Engineer: The target is a bacterial (S)-ureidoglycine aminohydrolase cupin domain-containing protein: MSDDKTIPHFNVNTTHYDPLPEFDGGQAVLYRSADGKRLAGSFKEKGTHKMKMPFDEFIYLIAGGCTITVEGGEKVVLGAGDACYLREGQVVTFEMTDDFHDVTVLISDQAFNHVPEDH

The starting design is an 85-residue minibinder: VSEELKEALRRNLENRQVYLMMLLEVLEPGEVYDALISFPGVEELSKEELEEVGREFVERNGLPPMEVEAFRDEDGNVRIRFRRV

Predicted structure:
Amino acid sequence: MSDDKTIPHFNVNTTHYDPLPEFDGGQAVLYRSADGKRLAGSFKEKGTHKMKMPFDEFIYLIAGGCTITVEGGEKVVLGAGDACYLREGQVVTFEMTDDFHDVTVLISDQAFNHVPEDH
Amino acid sequence: VSEELKEALRRNLENRQVYLMMLLEVLEPGEVYDALISFPGVEELSKEELEEVGREFVERNGLPPMEVEAFRDEDGNVRIRFRRV
Repeated sequence: MSDDKTIPHFNVNTTHYDPLPEFDGGQAVLYRSADGKRLAGSFKEKGTHKMKMPFDEFIYLIAGGCTITVEGGEKVVLGAGDACYLREGQVVTFEMTDDFHDVTVLISDQAFNHVPEDH
Repeated sequence: VSEELKEALRRNLENRQVYLMMLLEVLEPGEVYDALISFPGVEELSKEELEEVGREFVERNGLPPMEVEAFRDEDGNVRIRFRRV
């Protein structure tokens, strides 16, 4: 089905989450743009991890909490109902509760999600 | 056999891409990340095949220069090490 004739959608309470070894987590990818520059999804994660953002990320917390520390900068504490925006190039440490659960959109000027596929 | 398993490895890495990119981008030169690779048949892939797909992943995703080494850890699990150059 062509991309311009669909409305990708899910329910975060019923959709399938694929397990991820990183972050002892799970992901439910809702949408990947054809150009590889956008992704929307929902993630379950835990633990404390340092990372560098290769893209912008909008995050809305459905459940749980986290503390996000920007290297050399701000520290924020988020809970359910809070949102934040991380920008490409930021180095952050995430400290997440075991029940962390979000909805997110990832955006970049560079394709970050390119997979060669049959047309 | 190896082409089907290499494609399975590509899918395994693709499924984890968001987190792998964040974890690999933060590495300083000389630092490493050892990714656990687990799926049916992974032990049949050679060291060279594992490393080939790992390097494809680095190149495809525009990651910084990395050395890629496959090995088995103390528990016998297959791992791919990404070392920032």

Where do they meet?

Analyst: Mostly along the binder's first helix, which lies against target strands and loops. The target offers nonpolar side chains such as F23, F43, F55 and L106, alongside acidic E22 and E45. All structures and outcomes here come from a prediction model, so real binding may differ.

Engineer: What does the binder's first helix make of M to S at position 22 with L to V at position 23?

Analyst: Predicted affinity is about level, and the starting design remains the current lead. S22 keeps the backbone hydrogen bond to target K52 but loses target M53 and F55, while V23 leaves target E22 and F23. The binder shifts, and new contacts with target P116 and V91 may offset its losses.

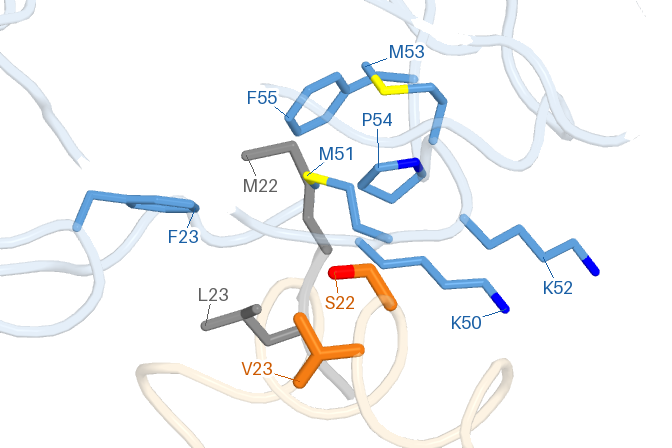
Binder M to S at position 22 and L to V at position 23, old side chains gray and new orange, with target residues including F23, K52 and F55 in blue. Each close-up shows one of several predicted models, with close polar atoms joined by dashes; the description keeps to bonds found in a majority of the models.

Engineer: And L to M at position 20 with L to N at position 23?

Analyst: Predicted affinity falls sharply. Both leucines rested against target E22, with binder L23 also reaching target F23, and the mutant cannot be placed reliably. Polar asparagine may suit that aromatic neighbor poorly, but either mutation could be responsible.

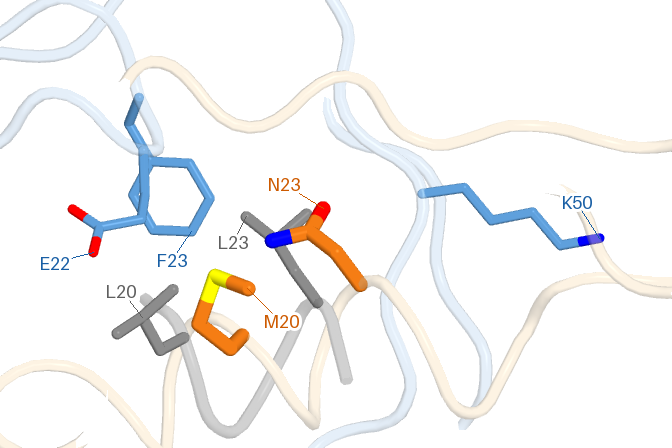
L to M at position 20 and L to N at position 23, with target E22, F23 and K50.

Engineer: Y to H at position 19?

Analyst: That is expected to help, and the mutant becomes the current lead. Like tyrosine, histidine sits among target L20, E22, F23 and F43 and hydrogen-bonds to target E45, but it no longer presses against E45. The smaller ring may make that bond with less crowding.

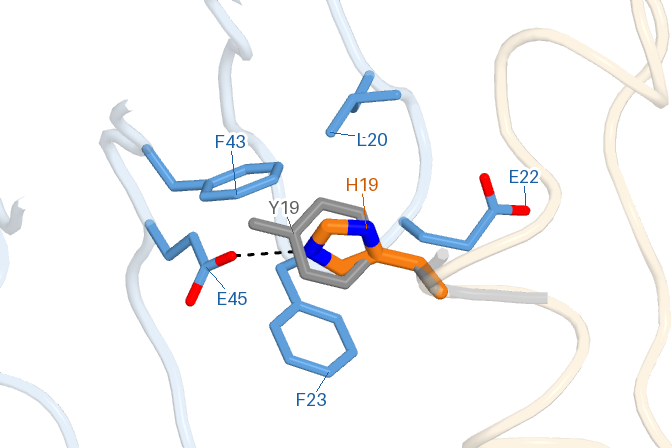
Y to H at position 19, with target F23, F43 and E45.

Engineer: H to N at position 19?

Analyst: Predicted affinity falls, so H19 stays. Asparagine preserves the bond to target E45 but loses target L20 and F43, suggesting that the ring's packing matters too.

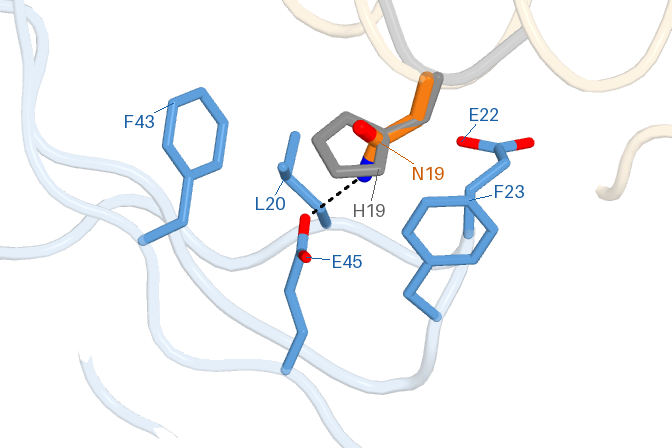
H to N at position 19, with target L20, F43 and E45.

Engineer: M to L at position 21?

Analyst: Little change is expected, and M21 is kept. Either side chain lies against target P54, so the two seem to supply similar nonpolar cover. An added hydrogen bond from binder Q17 to the backbone of target H114 brings no evident benefit.

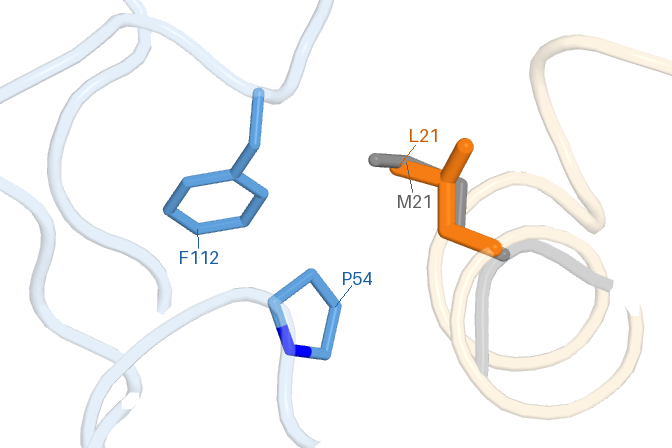
M to L at position 21, with target P54 and F112.

Engineer: Further along the helix, V to K at position 26?

Analyst: This is expected to hurt badly. Valine nestles against target K50, M51 and K52, whereas the mutant has no dependable binding position. A longer, positive side chain is probably repelled by those two lysines.

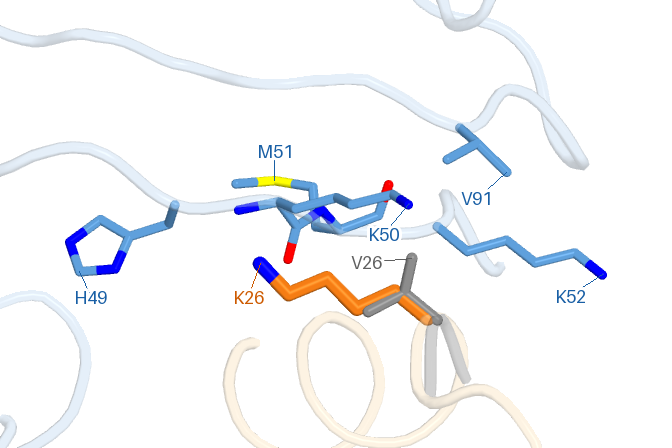
V to K at position 26, overlaid on the earlier design's pose, with target K50, M51 and K52.

Engineer: In the binder's first strand, Y to E at position 33?

Analyst: Predicted affinity drops. Tyrosine both touches and hydrogen-bonds to target E22, while glutamate makes no lasting contact. Binder H19 and L20 lose their contact with that residue too, plausibly because the two acids repel each other.

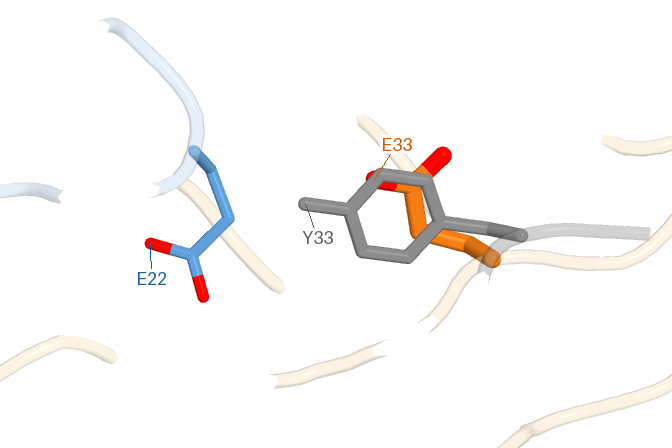
Y to E at position 33, with target E22.

Engineer: Back in the first helix, N to W at position 15 with M to Y at position 21?

Analyst: A large loss of affinity is predicted. Binder N15 made a backbone hydrogen bond with target Q27, and binder M21 touched target P54, but now no convincing arrangement emerges. The bulky rings may not fit, though their effects cannot be separated.

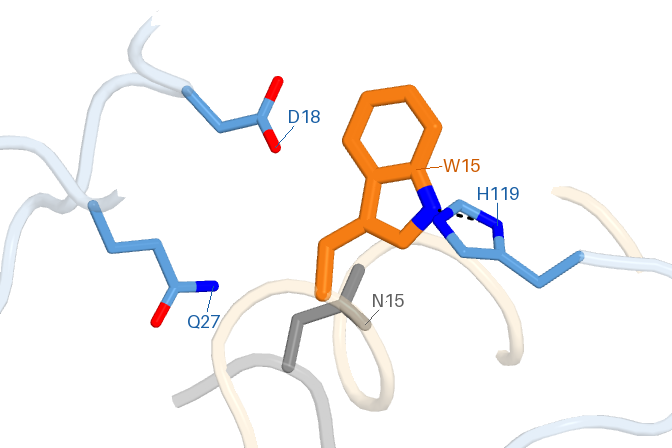
N to W at position 15, with target D18, Q27 and H119.

Engineer: V to I at position 18?

Analyst: Predicted affinity rises, and I18 joins H19 in the current lead. Isoleucine retains valine's contacts with target F55 and L106 and also reaches target L39. Its extra carbon probably fills spare room in this hydrophobic patch.

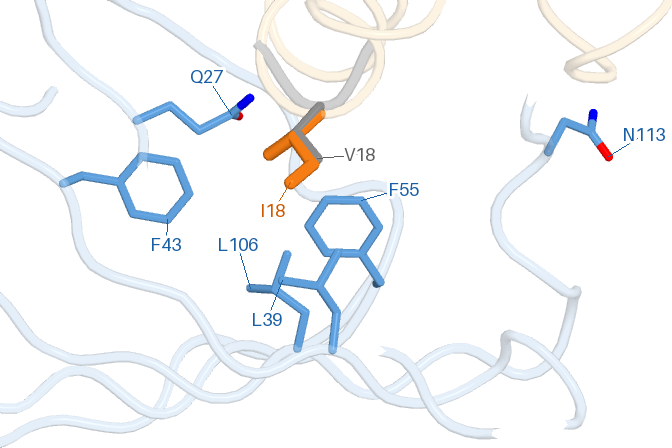
V to I at position 18, with target L39, F55 and L106.

Engineer: In the second helix, N to Y at position 61?

Analyst: It is expected to hurt, so N61 stays. Asparagine has no persistent target contact in the current lead, and tyrosine only grazes target F112 and H114. The contacts do not explain the decline.

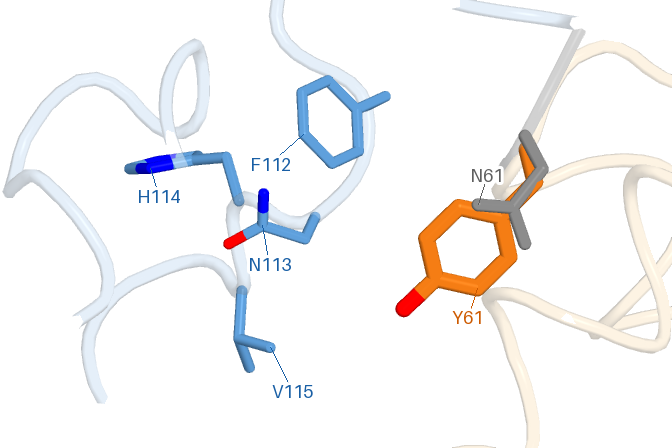
N to Y at position 61, with target F112, N113 and H114.

Engineer: In the first helix, E to Y at position 7 with L to R at position 23?

Analyst: Predicted affinity falls steeply. Y7 keeps the contact with target H119 and adds hydrogen bonds to the backbone of target P116 and E117. R23 trades packing against target E22 and F23 for a bond to target H49, and binder R16, H19 and L20 lose some packing too. New polar bonds apparently cannot repay those central losses, though neither mutation can be blamed alone.

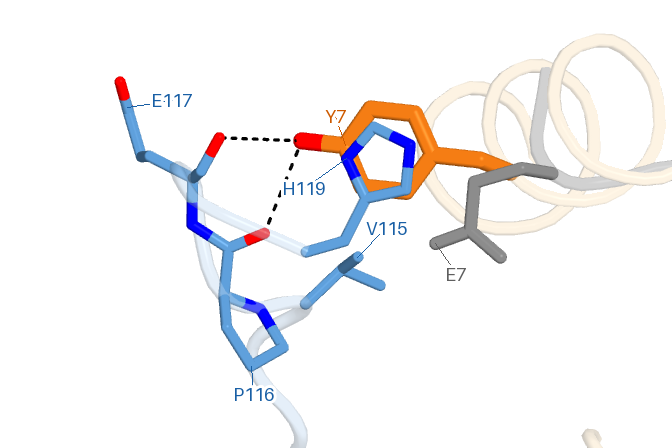
E to Y at position 7, with target P116, E117 and H119.

Engineer: H back to Y at position 19?

Analyst: The reversal is expected to hurt. Tyrosine keeps histidine's partners and again presses on target E45, while binder I18 gains target F43. More contact need not mean a better fit, and the compact ring is still preferred.

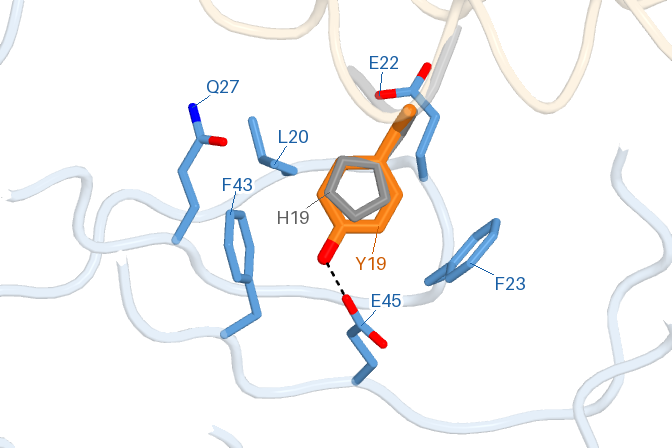
H to Y at position 19, with target F23, F43 and E45.

Engineer: H to I at position 19?

Analyst: Here predicted affinity falls a long way. Isoleucine packs against the same residues but cannot hydrogen-bond to target E45, and binder Y33 loses its bond to target E22. Leaving an acid without its partner beside a greasy side chain is probably costly.

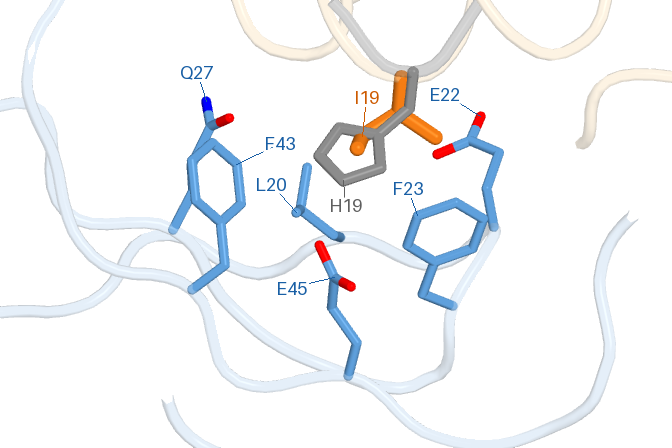
H to I at position 19, with target E22, F43 and E45.

Engineer: M to Y at position 22?

Analyst: Predicted affinity holds roughly steady, and the current lead keeps M22. Tyrosine preserves the contacts from target M51 through F55, including the backbone bond to K52, and adds target F23 and a hydrogen bond to target E57. Binder Q17 loses target N113, and the cost of burying a hydroxyl may also cancel the gains.

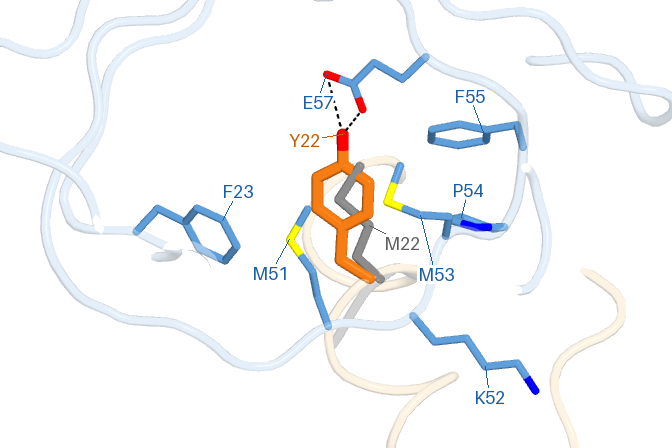
M to Y at position 22, with target F23, K52, F55 and E57.

Engineer: I to K at position 18?

Analyst: That is expected to hurt greatly. Lysine keeps target F55 and L106, swaps target L39 for F43, and forms a salt bridge with target E57. Stripping water from a charge in such nonpolar surroundings likely costs more than the bridge returns.

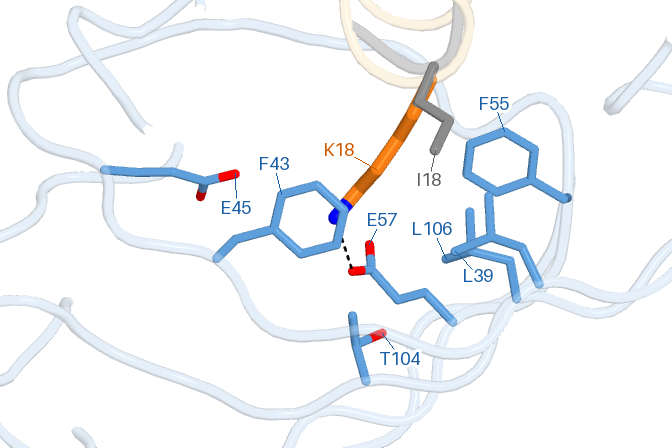
I to K at position 18, with target L39, F55, E57 and L106.

Engineer: N to K at position 12 with L to I at position 20?

Analyst: Predicted affinity rises, and both mutations enter the current lead. Where asparagine had no stable partner, K12 forms a salt bridge with target E117, while I20 touches target E22 as leucine did. Binder R11 also gains a salt bridge with target D118, and binder N15 gains hydrogen bonds to target D18 and Q27. Matching the acidic loop's charge is a plausible reason, but the credit belongs to the pair.

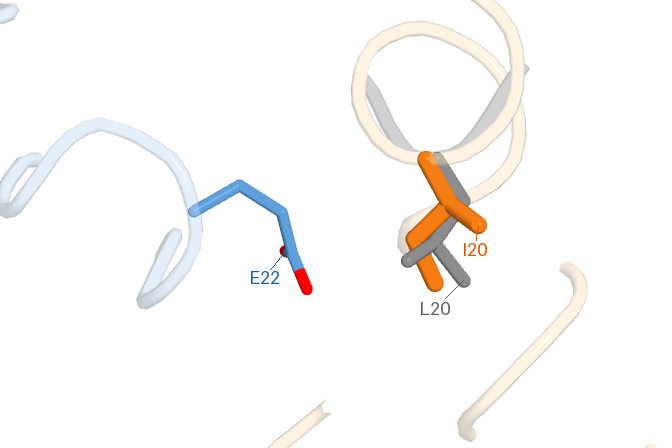
L to I at position 20, with target E22.

Engineer: Which design comes out best overall?

Analyst: The one carrying K12, I18, H19 and I20, which has a confidently modelled interface and far higher predicted affinity than the start: VSEELKEALRRKLENRQIHIMMLLEVLEPGEVYDALISFPGVEELSKEELEEVGREFVERNGLPPMEVEAFRDEDGNVRIRFRRV

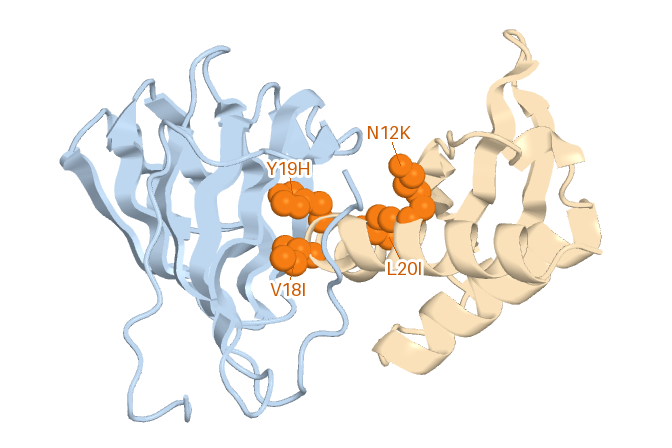
The final complex, target pale blue and binder pale orange, with side chains that differ from the start as orange spheres.

Engineer: So what does this target want from a binder?

Analyst: The predictions favor a helix anchored at positions 18 and 19. Position 18 suits a nonpolar side chain large enough to reach target L39 as well as F55 and L106. Position 19 suits a compact ring that both packs and hydrogen-bonds to target E45, with histidine the best of those tried.

Around that core, they favor keeping binder V26 against target K50 to K52, binder Y33 on target E22, and probably a nonpolar residue at position 23. Binder K12, facing the acidic loop, is favored together with I20. Positions 21 and 22 tolerate some variation without gain.

They argue against lysine at 18 or 26, glutamate at 33, tyrosine at 61, and large aromatics at 15 and 21 together. An extra hydrogen bond or salt bridge is not expected to pay when it comes at the expense of the central packing.